Designing a minibinder against ribonuclease VapC

The target is the ribonuclease VapC from Alphaproteobacteria. Its site is a largely helical surface, with a hydrophobic patch bordered by charged and polar side chains.

Target sequence: MALIVDASVALVWFLPDEESPVADAVLRRLSGERAVVPDLFWHEMRNVLIAACRRQRISRAEVDQSMTRLTQLALDTVSVFDSSLILDLAERHRPTAYDAAYLALAIEAKLPLATLDKRPAEAAAREGVEELR

Starting binder, 92 residues: MLQDYIKKVAKSEEEGKIFYDLFMKYFYEWKEKVRKELEEKYGHHHHYYFDENNLFAIFLIFHPKFHYKKKKENPKLTLIEIVHMFHKYMMN

The patch includes target Trp13, Phe14, Leu27, Leu30 and Leu73, and the binder, our first lead, meets it with its third helix. Every structure and binding outcome here is computed, not measured. Residues belong to the binder unless marked as the target's.

1. Following Leu38 to Phe in helix 2, how does predicted binding compare with the start? Result: It is comparable, and the lead stays. Leucine has no steady contact, while the larger ring reaches target Met1 and Glu33. The binder's own Met1 leaves target Gln72, so the changes may offset each other.

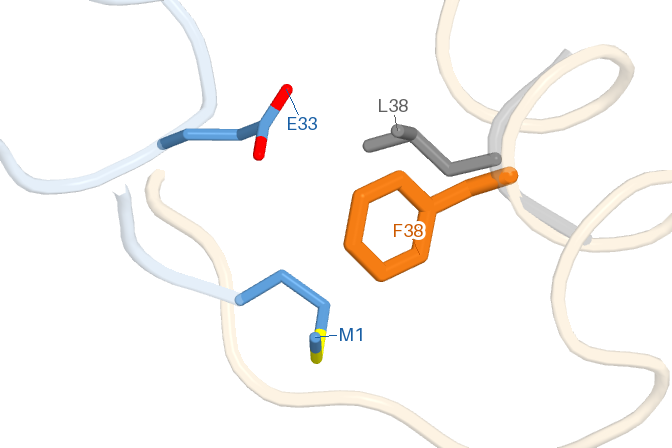
Leu38 to Phe beside target Met1 and Glu33, with the old side chain gray, the new one orange and target residues blue. These views use one predicted model apiece and draw its polar contacts as dashes; only those that persist from model to model count as bonds in the text.

2. Should the combination of Met1 to Asp, Lys31 to Ala, Tyr42 to His and Tyr49 to Phe be avoided? Result: Yes, predicted binding drops sharply. In the current lead, Met1 rests on target Gln72 and Tyr42, in helix 2, on target Met1; the other two lack steady contacts. The candidate cannot be placed reliably, so its contacts cannot identify a culprit.

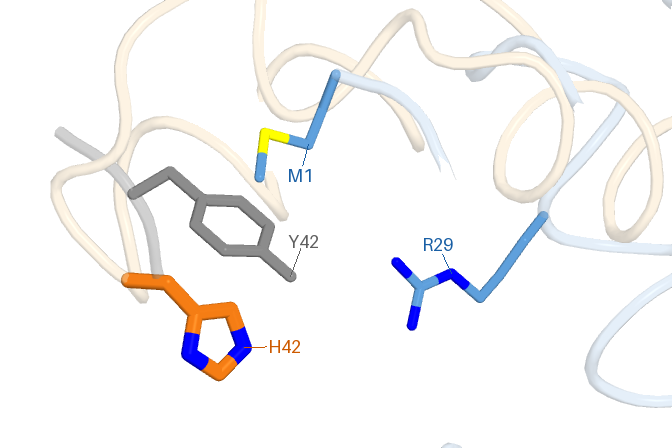
Tyr42 to His, laid onto the earlier design's pose, with target Met1 and Arg29.

3. Would you keep or drop a candidate with His67 to Phe in helix 3 and Tyr89 to Lys in helix 4? Result: Keep it; predicted binding improves greatly, making it the current lead. Local contacts do not explain why. Position 67 has no steady partner before or after, and Lys89 gives up tyrosine's hydrogen bond to target Asp24 while bringing a like charge near target Arg28. Elsewhere, Lys8 gains a salt bridge to target Glu62 and Tyr49 a hydrogen bond to target Arg34. The binder may settle differently, but neither edit can be credited alone.

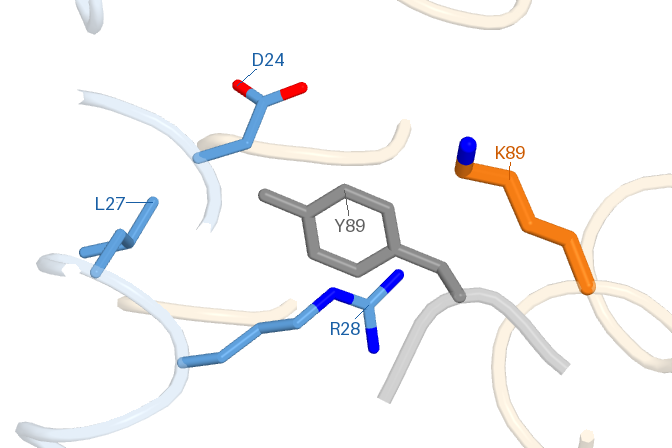
Tyr89 to Lys with target Asp24, Leu27 and Arg28.

4. Before we accept Phe62 to Tyr and Met90 to Gln, do they hurt predicted binding? Result: Yes, it suffers badly. The helix 3 ring keeps target Leu27 and Arg28 and adds a hydrogen bond to the latter's backbone, but leaves target Asp24. Position 90 only grazes target Arg28 either way. Tyr49 also loses its bond to target Arg34. An added hydrogen bond evidently guarantees nothing.

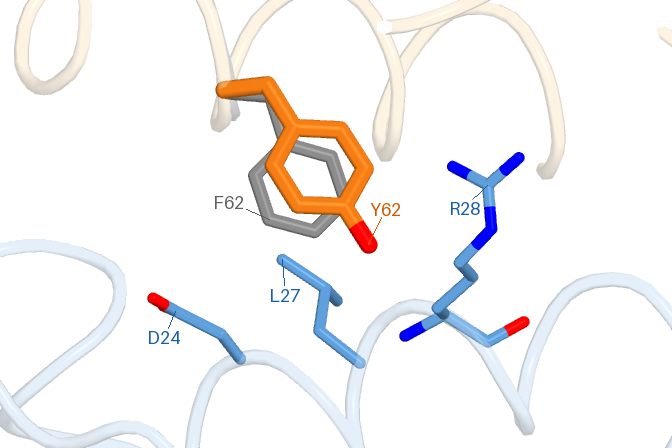
Phe62 to Tyr with target Asp24, Leu27 and Arg28.

5. After Trp30 to Asn in helix 2, how does the candidate compare with the current lead? Result: It is predicted to bind worse. Tryptophan lies against target Ser31, and the small, polar asparagine loses that contact. The missing bulk plausibly costs more than a new salt bridge from Lys69 to target Glu19 returns.

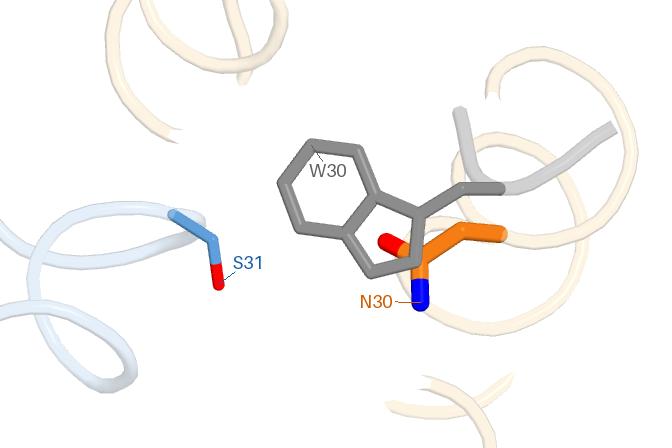
Trp30 to Asn with target Ser31.

6. Should we avoid Met1 to Asp, Tyr5 to Phe, Lys41 to His and Tyr42 to His together? Result: Yes, modelled binding falls steeply. Of these, only the terminal Met1 has steady contacts in the current lead, with target Gln65, Thr68 and Arg69. No dependable pose emerges for the candidate. It shares Asp1 and His42 with candidate 2, which raises suspicion without isolating either.

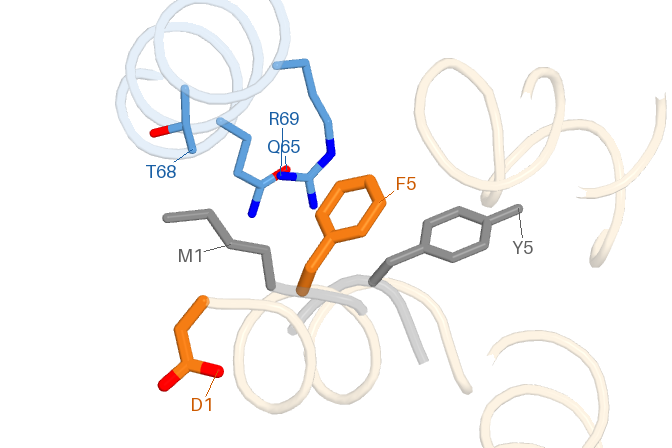
Met1 to Asp and Tyr5 to Phe, laid onto the earlier design's pose, with target Gln65, Thr68 and Arg69.

7. Would you keep or drop Tyr20 to Glu in helix 2? Result: Either way; predicted binding hardly shifts, and the lead stays. Neither side chain steadily touches the target, which probably explains why swapping a ring for a charge is tolerated.

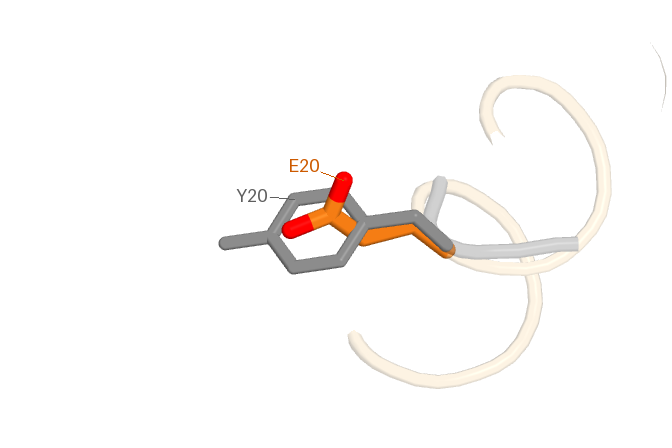
Tyr20 to Glu, with no target residue close enough to draw.

8. Before we take on Leu38 to Lys, Ile58 to Val, Leu60 to Ile and Lys69 to Gln, do they hurt? Result: Yes, predicted binding suffers. Lys38 adds a hydrogen bond to the backbone of target Gly32, and Ile60 still meets target Arg69. In helix 3, the shorter Val58 keeps target Leu27 and Leu30 but loses target Ser31, while Gln69 gives up a faint touch on target Glu19. Tyr49 also leaves target Arg34 and Ala74. Looser packing is a plausible cause, though no edit is isolated.

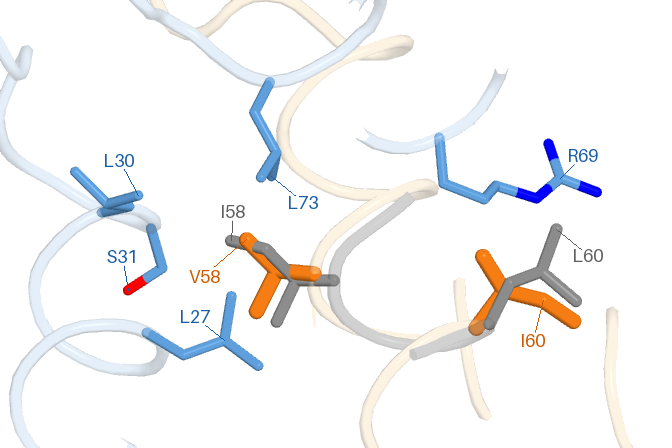
Ile58 to Val and Leu60 to Ile with target Leu27, Leu30, Ser31, Arg69 and Leu73.

9. Following Met1 to Asp, Tyr49 to Phe, Phe59 to Tyr and Phe66 to Leu, how does the candidate compare? Result: It is predicted to bind far worse than the current lead. Asp1 loses methionine's contacts with target Gln65, Thr68 and Arg69. In its loop, Phe49 lacks the hydroxyl that bonded to target Arg34, though it keeps ring contacts and gains a backbone bond to target Gly32. Positions 59 and 66 have no steady target partners, so any effect of theirs is probably indirect.

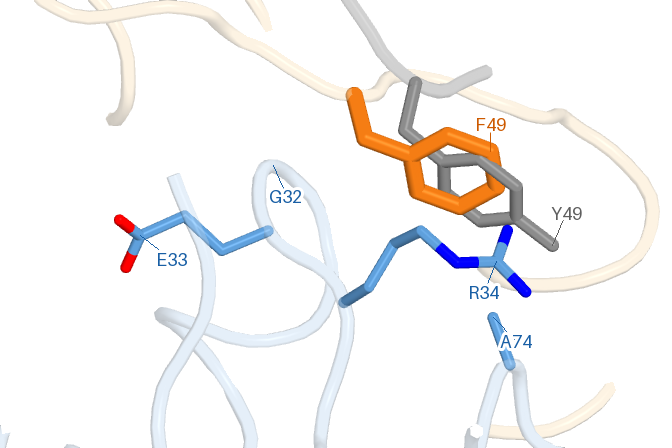
Tyr49 to Phe with target Gly32, Glu33, Arg34 and Ala74.

10. Should Ala57 to Thr in helix 3 be avoided? Result: Not necessarily; it is predicted to be neutral, and the lead keeps alanine. Threonine retains target Gln72 and also reaches target Arg69 and Leu73. There seems to be room for a slightly larger side chain, but no reward for filling it.

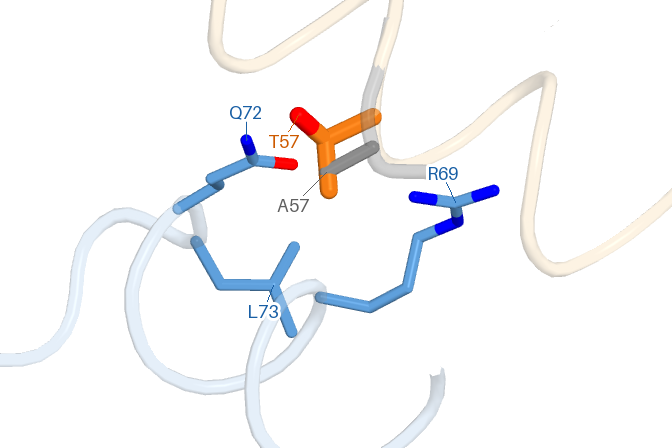
Ala57 to Thr with target Arg69, Gln72 and Leu73.

11. Would you keep or drop Val34 to Asn in helix 2 together with Ala57 to Gly? Result: Drop them; predicted binding suffers severely. In the current lead, Val34 brushes target Ser31 and Ala57 sits against target Gln72. The candidate has no trustworthy placement. Glycine may loosen helix 3 and asparagine may disturb hydrophobic packing, but we cannot separate the two.

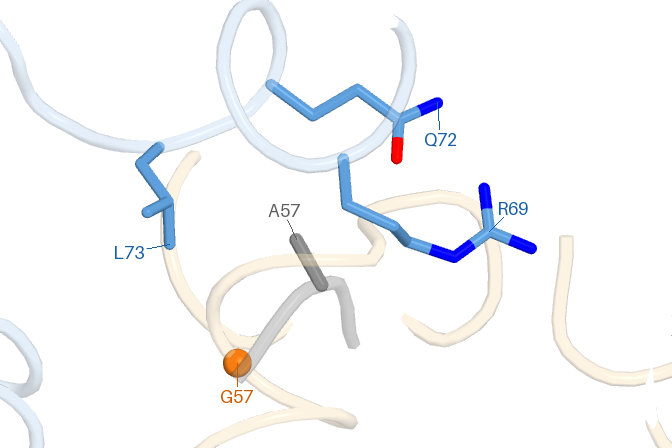
Ala57 to Gly, laid onto the earlier design's pose, with target Arg69, Gln72 and Leu73.

12. Before we accept Lys8 to Leu, Tyr20 to Glu, Lys88 to Glu and Lys89 to Glu, do they hurt predicted binding? Result: No, they help, and all four enter the current lead. In helix 1, Leu8 trades a salt bridge with target Glu62 for light contact with target Ala61, Glu62 and Gln65, while Tyr68 gains a hydrogen bond to that glutamate. Glu89 only skims target Arg28, but replacing lysine plausibly relieves repulsion. Positions 20 and 88 have no steady contacts, and the credit belongs to the set.

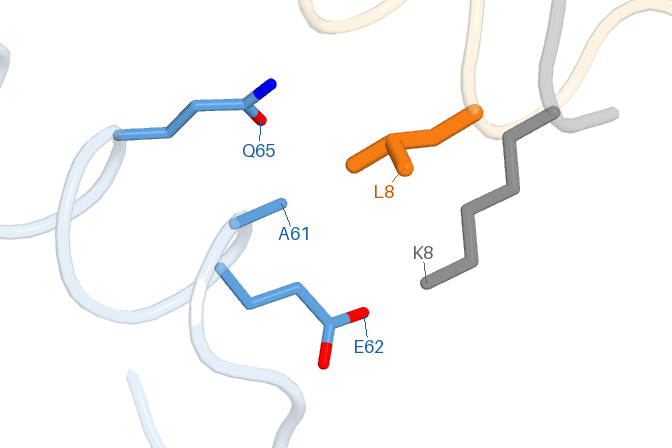
Lys8 to Leu with target Ala61, Glu62 and Gln65.

13. After Met1 to Asp, Leu8 to Lys, Tyr49 to Phe and Asn53 to Gln, how does predicted binding compare? Result: It is comparable, so the lead stays. Asp1 exchanges packing on target Thr68 and Gln72 for a salt bridge with target Arg69, and Lys8 pairs again with target Glu62. Phe49 keeps ring contacts without tyrosine's hydrogen bonds, and position 53 still grazes target Gln72. The salt bridges may compensate; Asp1 is at least tolerated in this company.

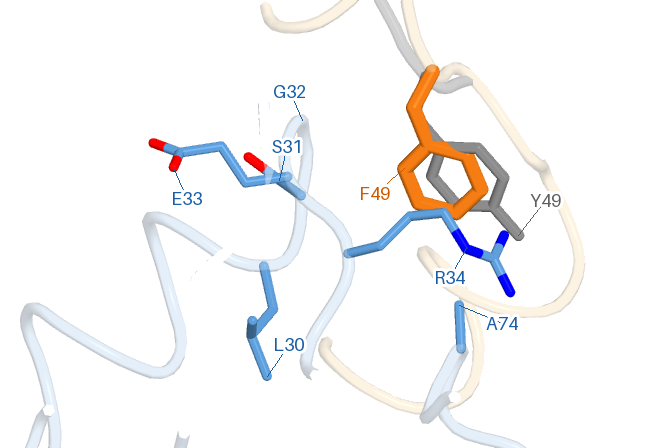
Tyr49 to Phe with target Leu30 through Arg34 and Ala74.

14. Should Ile58 to His in helix 3 be avoided? Result: Yes, predicted binding drops a long way. Histidine keeps isoleucine's partners, target Leu27, Leu30, Ser31 and Leu73, and even hydrogen-bonds to the backbone of target Leu27 and Ser31. Burying a polar ring among leucines probably costs more than those bonds repay.

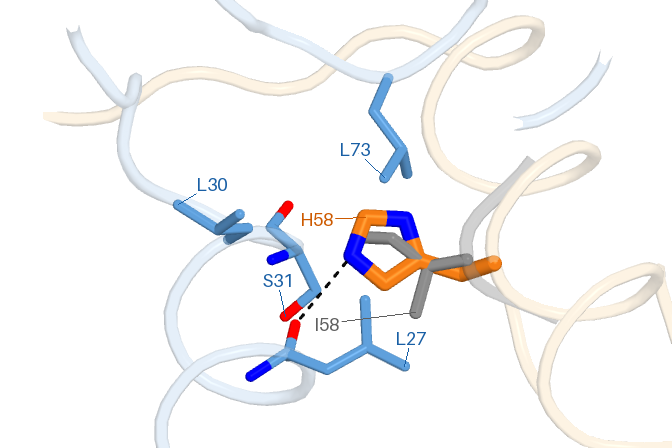
Ile58 to His with target Leu27, Leu30, Ser31 and Leu73.

15. Would you keep or drop Phe62 to Pro in helix 3? Result: Either way; modelled binding is about the same, and the lead keeps phenylalanine. Its packing on target Asp24, Leu27 and Arg28 shrinks to a slight touch on the leucine, and Tyr49 loses target Arg34. Proline also tends to strain helices, so neither contacts nor chemistry explain this tolerance.

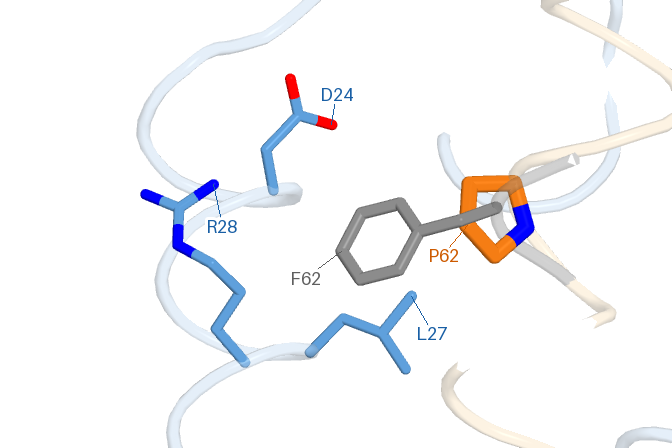
Phe62 to Pro with target Asp24, Leu27 and Arg28.

16. Before we take on Leu60 to Met in helix 3, does it hurt predicted binding? Result: No, it is essentially neutral, and the lead is unchanged. Both side chains lie against target Arg69, whose long aliphatic stem can presumably accommodate either.

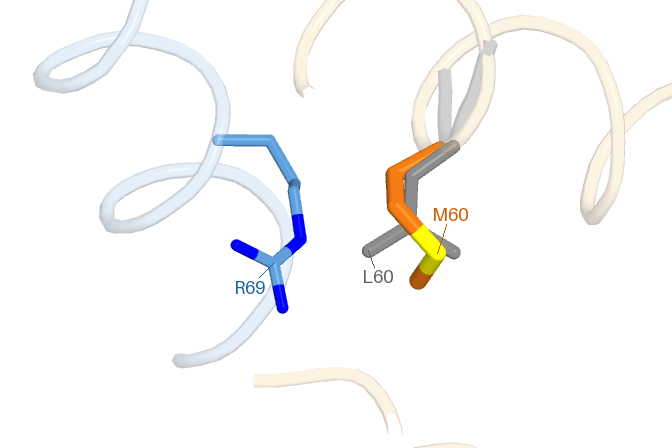
Leu60 to Met with target Arg69.

17. Following Ile58 to Ala, how does the candidate compare with the current lead? Result: It is predicted to bind much worse. Alanine reaches only target Leu27, losing target Leu30, Ser31 and Leu73. Taken with the histidine result, this suggests that the position needs both bulk and nonpolar character.

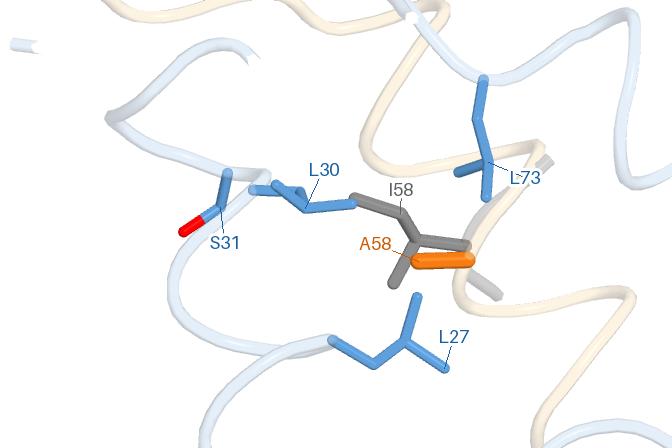
Ile58 to Ala with target Leu27, Leu30, Ser31 and Leu73.

18. Should Pro64 to Ala in helix 3 be avoided? Result: No, it boosts predicted binding and joins the current lead. Both residues make only glancing contact with target Arg69, while Tyr49 gains packing on target Glu33. Alanine restores a backbone hydrogen-bond donor, so a more regular helix is a plausible explanation that the contacts cannot confirm.

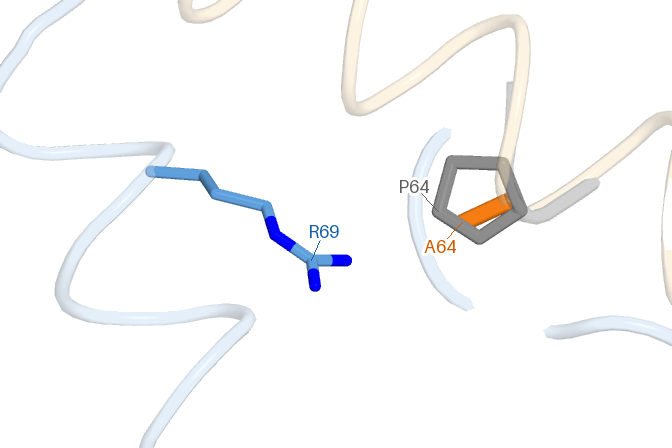
Pro64 to Ala with target Arg69.

The best design overall is candidate 18, which is predicted with a confident interface and expected to bind far better than the start. It carries Lys8 to Leu, Tyr20 to Glu, Pro64 to Ala, His67 to Phe, Lys88 to Glu and Tyr89 to Glu.

Final sequence: MLQDYIKLVAKSEEEGKIFEDLFMKYFYEWKEKVRKELEEKYGHHHHYYFDENNLFAIFLIFHAKFFYKKKKENPKLTLIEIVHMFHEEMMN

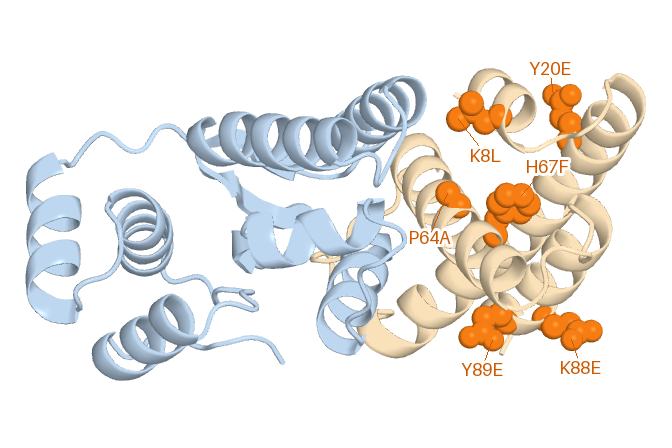
The whole final complex, with the target pale blue, the binder pale orange and side chains that differ from the start as orange spheres.

What, then, does this target want? The predictions favor a helix that lays aliphatic side chains on its hydrophobic patch. The clearest case is Ile58, against target Leu27, Leu30, Ser31 and Leu73. Ile61 covers target Trp13 and Phe14, and Lys65 hydrogen-bonds to the backbone of target Val12, Leu15 and Glu18, though no edit tests either. Along the same helix, alanine is favored over proline at 64, position 57 accepts alanine or threonine, and position 60 accepts leucine or methionine.

Around that core, the favored design keeps a bulky Trp30, sets Tyr49 against target Arg34 and Ala74, and bonds Asn54 to the target backbone. Its rim is chemically matched, with Tyr68 at target Glu62, Lys69 at target Glu19 and Glu89 near target Arg28, although the support for Glu89 comes from a group of edits.

The predictions argue against a tiny or polar residue at 58 and against asparagine at 30. They also counsel caution with His42, Gly57 and Tyr62, each seen only in combinations that fare poorly. Above all, they favor preserving the nonpolar fit at the center over trading it for extra hydrogen bonds.